The target is an archaeal Toprim domain-containing protein.

Target sequence: MELETVEEWALSLAASKLPVIVEGKRDVSSLKELGVEHVFCLNKEPLYKVIETMASHSKKVVLLTDFDKEGKKLYGVLSSGLSRHGVVVDRFYREWLQKNTEASTIEGLKAT

Starting binder sequence: QEYEEAKELFSRGLEIAEELLKRDPDDEEVKEAYGMFLYYYGFYDEAVYEFEKGKDEELYEEMEKESAELIKNEKFKEILRKLEEKLAQ

A model of the two together, with the target as the first chain:
């Protein structure tokens, strides 16, 4: 089924049971309000530690960093690090938001 | 062209740093180098991806500018040599 709304996107993401990594606690709160519960924030941990932790828990993750320049750089860093540790990084959920919303941040999804 | 040369240095640096962190996961100097190499390696990967998908030309232009500066300044080669010395111990 094609996703048409942020609500459908969120239900699909929740049903996938994939762990979701976001930048901060406000992003976590925003996703939980949408029903996505398996969410972890970076919480200013060293990236090496975050990567090791996620690799020990999962073989596939969703990364939802902000969609601006700095968020794209962070996405590249995390996805490369996770891939080097054998973790598949899903792009579908992130790219759906980039294509189908005007939000610049995960926190801003409810305004769309 | 220059980003490919720079990316090879980052990849080598990551390999060495990953090995050293298996020996001593708390080595702060190696962690710092790992973070630096991973930053540029991952940034370059995403910049190329975004450019090839037609999604972001500005990120790619920033990558090319940084590549030219990195190669000229010899900074990463010096850091890589230090890691290689540590690995040989």
């Amino acid at each position: 089924m094609e996703l048409e709304t942020v609500e459908e996107w969120a239900l699909s993401l929740a049903a996938s049971k994939l762990p979701v990594i976001v930048e901060g606690k406000r992003d976590v709160s925003s996703l939980k309000e949408l029903g996505v519960e398996h969410v972890f924030c970076l919480n200013k941990e060293p990236l090496y530690k975050v990567i090791e932790t996620m690799a020990s828990h999962s073989k596939k993750v969703v990364l939802l960093t902000d969609f601006d320049k700095e968020g794209k750089k962070l996405y590249g860093v995390l996805s490369s690090g996770l891939s080097r540790h054998g973790v598949v990084v899903d792009r579908f959920y992130r790219e759906w938001l980039q294509k189908n919303t005007e939000a610049s941040t995960i926190e801003g999804l409810k305004a769309t | 062209q220059e980003y490919e040369e720079a990316k090879e240095l980052f990849s080598r640096g990551l390999e060495i740093a990953e090995e050293l962190l298996k020996r001593d996961p708390d080595d702060e100097e190696v962690k710092e180098a790992y973070g630096m190499f991973l930053y540029y390696y991952g940034f370059y990967d995403e910049a190329v991806y975004e450019f090839e998908k037609g999604k972001d030309e500005e990120l790619y232009e920033e990558m090319e500018k940084e590549s030219a500066e990195l190669i000229k300044n010899e900074k990463f080669k010096e850091i890589l040599r230090k890691l290689e010395e540590k690995l040989a111990q």

Every structure and binding outcome described here is predicted by computation rather than measured.

## Glu28 to lysine

What does the charge reversal E28K do in the binder's second helix?

It is predicted to be harmless, ranking about level with the starting design. Neither glutamate nor lysine keeps a steady contact with the target here, which probably explains why the charge matters so little. The starting design remains the incumbent, the best design so far.

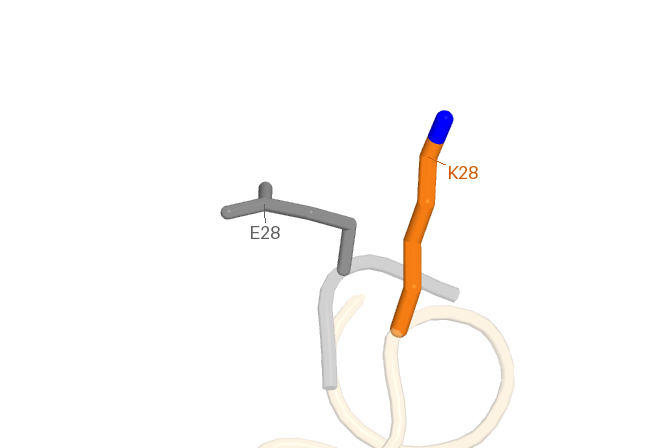
E28K, with no target residue near enough to draw; close-ups show the old side chain in gray, the new one in orange and target residues in blue. These views use one predicted model apiece and draw its polar contacts as dashes; the text goes by what most predictions agree on, which may be fewer bonds.

## Gly54 to phenylalanine

How does the binder fare when G54F adds an aromatic ring at the end of helix 2?

The modelled interface improves. Gly54 has no lasting contact with the target, whereas Phe54 lies against target Glu95, Gln98 and Lys99. Even polar side chains have hydrocarbon stretches, and covering them may supply the gain.

Nearby, binder Lys55 loses its links to target Glu95 and Gln98. Binder Lys53 takes over the salt bridge to Glu95, although it sits near the like charge of Lys99, and binder Glu50 hydrogen-bonds to Gln98. G54F is carried forward.

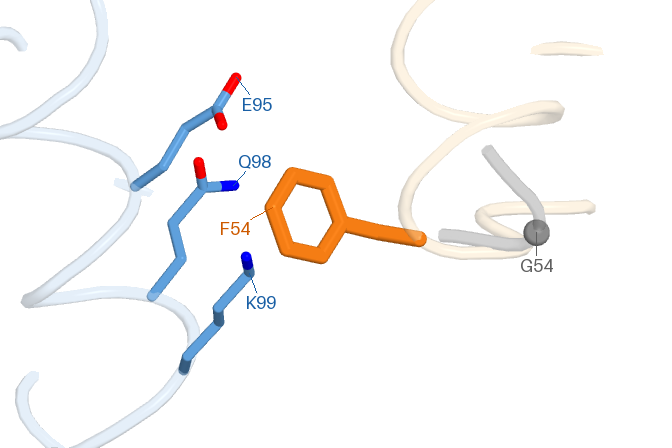
G54F with target Glu95, Gln98 and Lys99.

## Glu62 to arginine

What follows from E62R, a charge reversal in binder helix 3?

This variant ranks far worse than the incumbent. Glu62 forms salt bridges with target Lys69 and Lys73. Arginine pairs with target Glu70 instead and brings a positive charge close to Lys73. Binder Tyr39 and Glu66 pick up contacts with Lys73, but these apparently cannot make up for losing an acid beside the lysines. Glu62 stays.

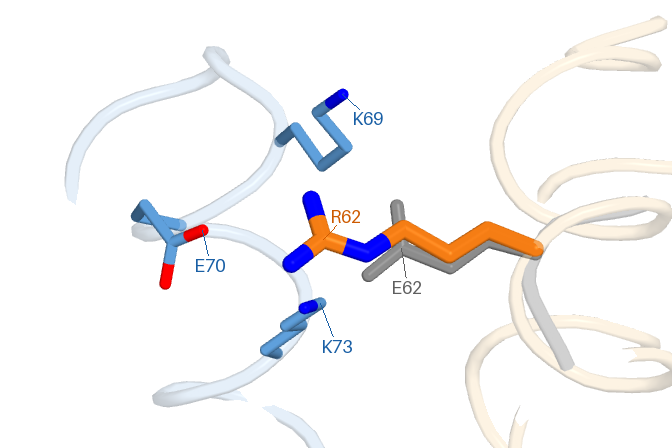
E62R with target Lys69, Glu70 and Lys73.

## Gly42 to leucine

What happens when G42L places a hydrophobic side chain midway along binder helix 2?

The replacement is predicted to be very harmful. Gly42 only grazes target Gly76, Val77 and Ser80. The leucine variant cannot be placed on the target with confidence, so its contacts are unknown. Plausibly the helices approach too closely here to leave room for a side chain.

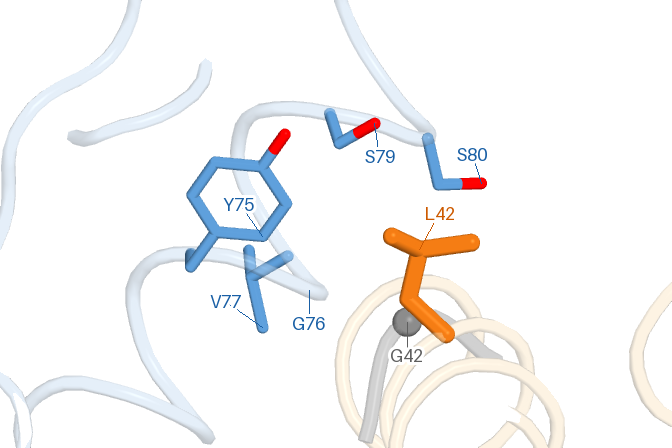
G42L with target Tyr75, Gly76, Val77, Ser79 and Ser80.

## Gly42 to asparagine

How does a polar replacement at the same binder position, G42N, compare with the incumbent?

It too ranks far worse. Asn42 rests against target Ser80, and binder Tyr39 gains contact with target Lys73, so the contacts alone do not explain the drop. With both a polar and a hydrophobic residue faring badly, size is the likely problem. Gly42 is retained.

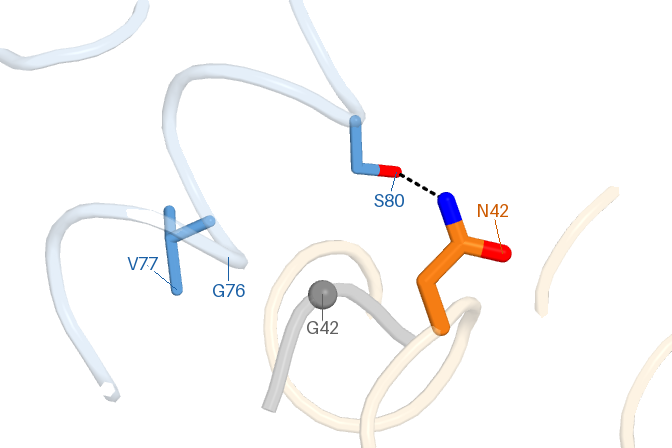
G42N with target Gly76, Val77 and Ser80.

## Tyr34 to methionine

Does it matter if Y34M trades a ring in binder helix 2 for a flexible chain?

The ranking hardly moves. Tyr34 leans on target Tyr48, while methionine finds no steady partner; elsewhere, binder Glu66 gains a salt bridge to target Lys73. The contact between the rings seems dispensable, but the incumbent stands.

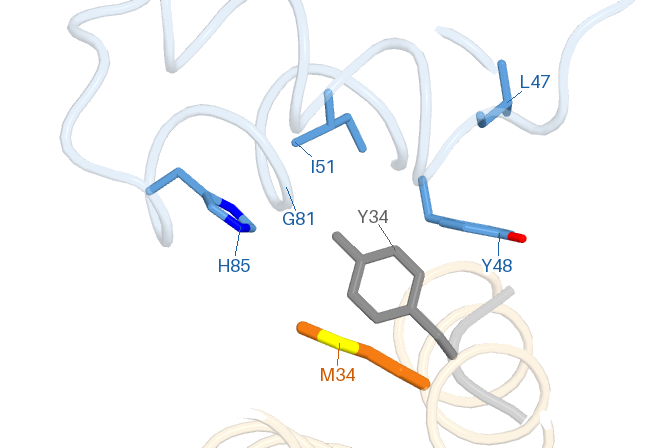
Y34M with target Leu47, Tyr48, Ile51, Gly81 and His85.

## Glu15 to tyrosine

What is the effect of E15Y in the binder's first helix?

It is predicted to be harmless, with no clear benefit. Glutamate and tyrosine alike only brush target Arg84, suggesting that this position is too peripheral for either charge or ring to count. The replacement is not kept.

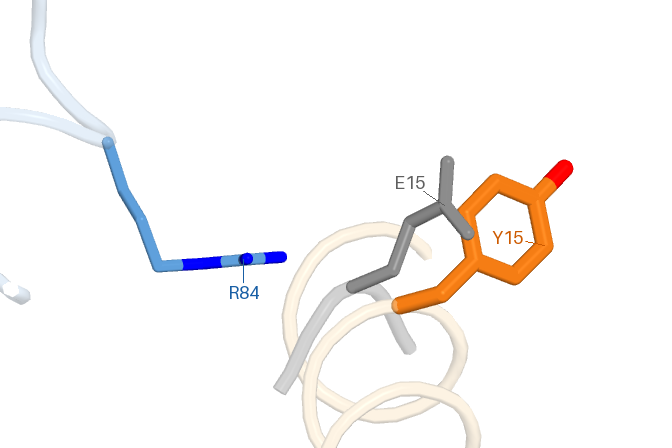
E15Y with target Arg84.

## Asp45 to asparagine

What comes of D45N, which turns an acid in binder helix 2 into its amide?

This replacement is predicted to improve binding. Asp45 hydrogen-bonds to target Ser80 in the starting design but scarcely reaches it in the incumbent. Asn45 restores that bond, perhaps because a neutral amide can both donate and accept, and is easier to shield from water than a charge.

Binder Glu46 also settles against target Lys72, and binder Glu58 against target Lys69. D45N joins G54F in the new incumbent.

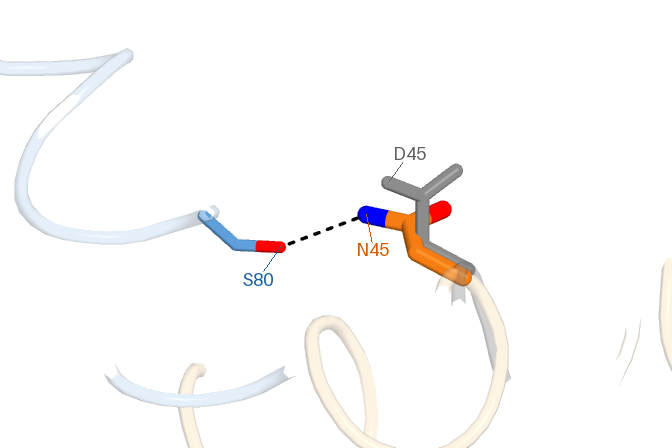
D45N with target Ser80.

## Asp56 to valine

How does D56V, in the loop between binder helices 2 and 3, affect the design?

The variant ranks about the same. Asp56 forms a salt bridge with target Lys72, which valine merely skims. Binder Glu46 also loses contact with that lysine, and binder Glu50 its hydrogen bond to target Gln98. The loop's bridge may be expendable because Glu50 also pairs with Lys72. The incumbent is unchanged.

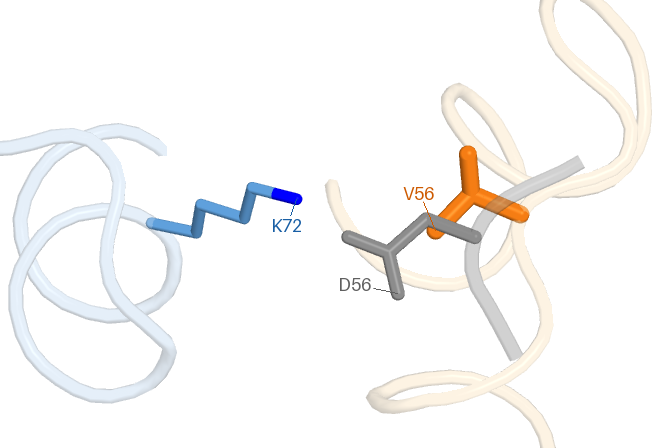
D56V with target Lys72.

## Leu38 to tyrosine

What does the larger, aromatic side chain of L38Y do in binder helix 2?

The modelled interface deteriorates. Leu38 sits on target Val77, Ser80 and Gly81. Of these, tyrosine keeps only Gly81 and reaches toward target Tyr48 and Ile51, while binder Leu21 loses its contact with Tyr48. The ring seems too long for the patch that leucine covers, and Leu38 stays.

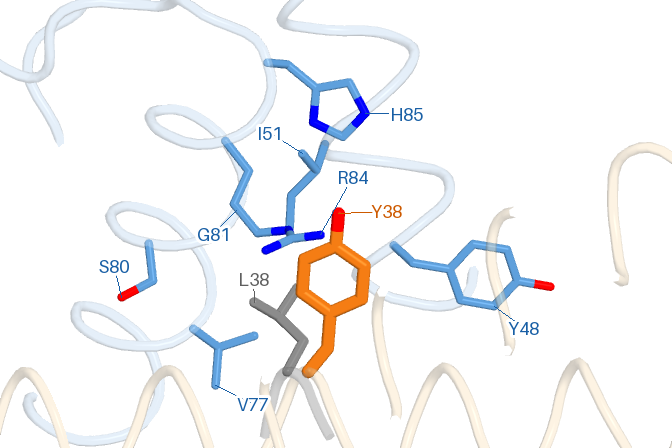
L38Y with target residues including Tyr48, Ile51, Val77, Ser80 and Gly81.

## Leu38 to isoleucine

And what of L38I, which puts leucine's isomer at that binder position?

This one is predicted to be harmless. Isoleucine covers the same target residues, Val77, Ser80 and Gly81. Taken with the tyrosine result, this suggests that the patch suits a medium-sized aliphatic group, wherever it branches. With no clear gain, the incumbent keeps leucine.

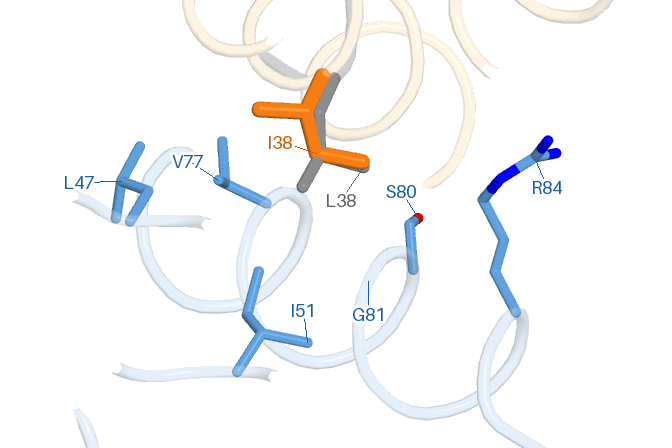
L38I with target residues including Val77, Ser80 and Gly81.

## Ser11 to glycine

What happens when S11G removes a side chain from binder helix 1?

Predicted binding is essentially unchanged. Both residues make only glancing contact with target Arg84, so the hydroxyl appears to add little. Glycine can destabilize a helix, but no such cost shows in the ranking. Ser11 remains.

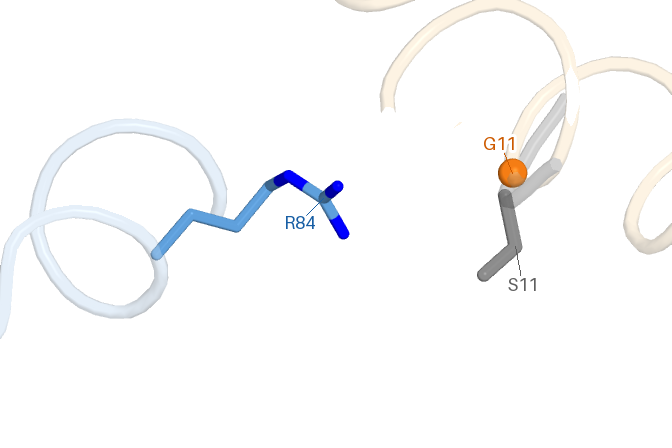
S11G with target Arg84.

## Leu59 to alanine

How does the design respond to L59A, which shortens a side chain in binder helix 3?

The replacement is predicted to impair binding severely. Leu59 lies along target Lys69 and Lys72, whereas alanine holds no steady contact. Binder Glu46 and Glu50 also lose their hold on Lys72, and Glu46 gains a hydrogen bond to target Ser79. Leucine probably both covers the lysines' hydrocarbon stems and helps position Lys72 for its other partners, and it is retained.

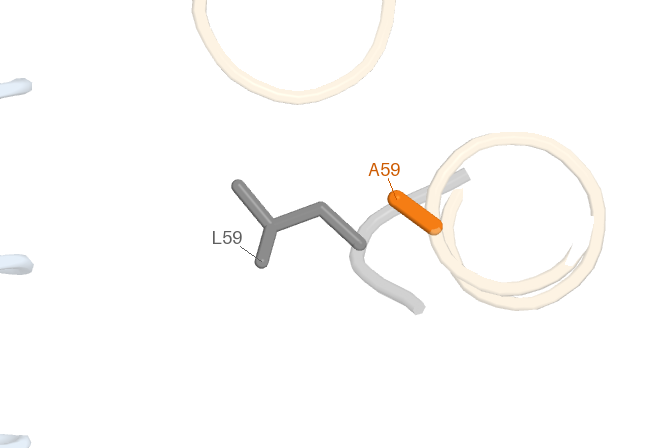
L59A, with the old binder laid onto the new pose and no target residue near enough to draw.

## Tyr34 to tryptophan

Does enlarging the ring with Y34W in binder helix 2 change the ranking?

Not appreciably. Trp34 keeps the contact with target Tyr48 and extends to target Leu47, Ile51 and His85, yet the incumbent stands. Since methionine loses contact here and tryptophan gains it, both to little effect, this position seems to contribute little. A broader contact need not make a better design.

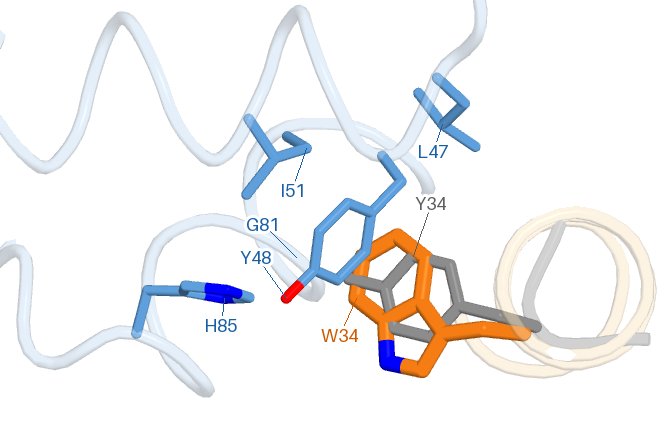
Y34W with target Leu47, Tyr48, Ile51, Gly81 and His85.

## Glu46 to tyrosine

What results when E46Y exchanges an acid for an aromatic residue in binder helix 2?

The modelled interface deteriorates sharply. Both side chains lie against target Lys72, Tyr75 and Gly76, but tyrosine gives up the salt bridge to target Arg91 for a hydrogen bond to target Arg94. Binder Asn45 also loses its bond to target Ser80. The lost charge pair, the added bulk or both may be responsible. Glu46 stays.

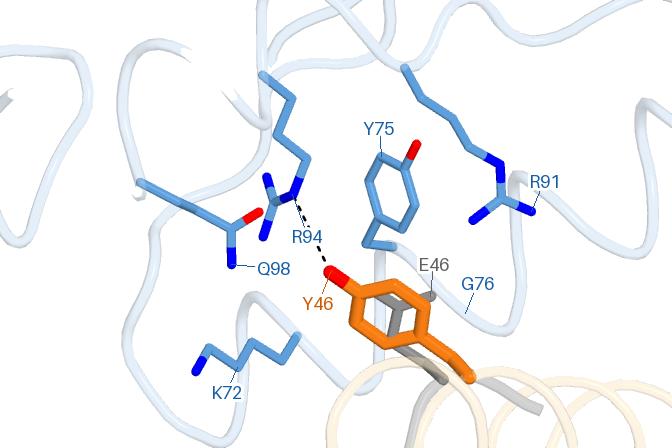
E46Y with target Lys72, Tyr75, Gly76, Arg91, Arg94 and Gln98.

## Phe54 to tyrosine

What difference does the extra hydroxyl of F54Y make at the end of binder helix 2?

Very little: the variant ranks alongside the incumbent. Phe54 spans target Glu95, Gln98 and Lys99, while tyrosine rests on Glu95 alone and hydrogen-bonds to it. That bond may offset the narrower contact, so either ring appears to serve. Phenylalanine is kept.

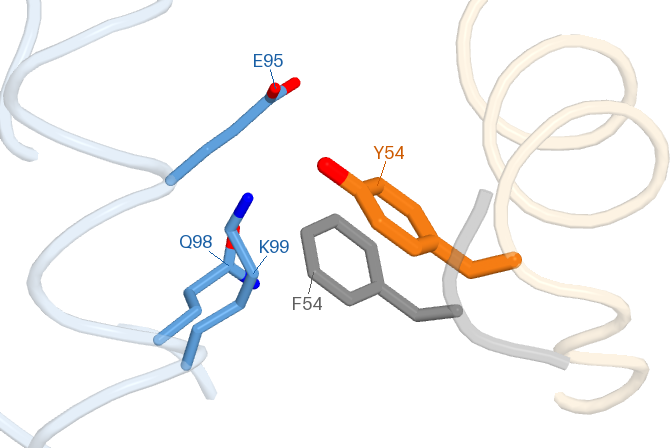
F54Y with target Glu95, Gln98 and Lys99.

## Leu59 to glutamate

How does L59E, which adds a negative charge to binder helix 3, turn out?

It ranks far worse. An acid might seem a natural partner for target Lys69 and Lys72, but Glu59 engages neither steadily. Binder Glu46 and Glu50 no longer pack against Lys72, and binder Phe43 loses target Lys73. As with alanine, the likely cause is the loss of leucine's hydrophobic bulk. The variant is dropped.

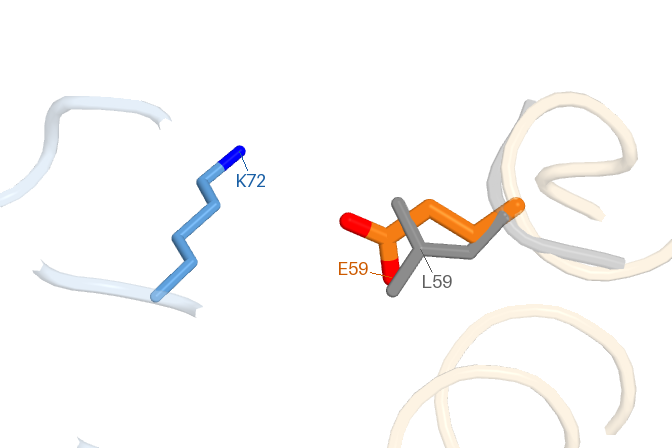
L59E with target Lys72, the old binder laid onto the new pose.

## Glu50 to leucine

What is the effect of E50L, a change from charged to hydrophobic in binder helix 2?

It is predicted to be harmless. Leucine still lies against target Lys72 but cannot reproduce glutamate's salt bridge to it or the hydrogen bond to target Gln98. Binder Glu58 forms a new bridge to Lys72, which may compensate. The incumbent keeps Glu50.

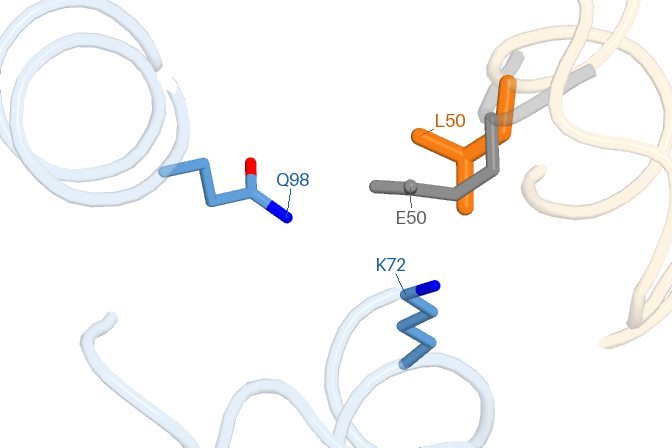
E50L with target Lys72 and Gln98.

## The resulting design and its lessons

The best design overall carries G54F and D45N. It ranks far better than the starting design, and its interface is predicted with confidence.

Final binder sequence: QEYEEAKELFSRGLEIAEELLKRDPDDEEVKEAYGMFLYYYGFYNEAVYEFEKFKDEELYEEMEKESAELIKNEKFKEILRKLEEKLAQ

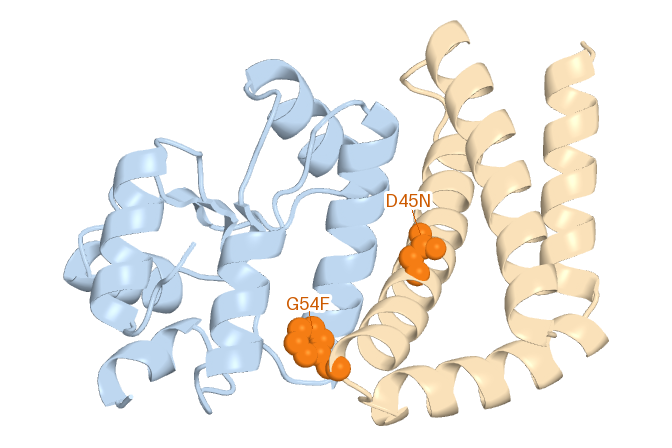
The final complex, with the target in pale blue, the binder in pale orange and the side chains from D45N and G54F as orange spheres.

The predictions favor a binder whose second helix fits closely against the target's stretch from Gly76 to Gly81. On the binder, that means glycine at 42, leucine or isoleucine at 38, and asparagine rather than aspartate at 45, facing target Ser80. Phenylalanine or tyrosine at binder position 54 adds an aromatic contact around target Glu95.

The target's basic residues appear to need both charge and hydrophobic cover. The favored arrangement has binder Glu46 paired with target Arg91, binder Glu62 with target Lys69 and Lys73, and binder Leu59 lying against target Lys69 and Lys72.

Binder positions 11, 15, 28, 34, 50 and 56 tolerate the replacements tried, taken singly. What the predictions advise against is adding bulk at 42, placing tyrosine at 38 or 46, reversing the charge at 62, and making 59 small or acidic.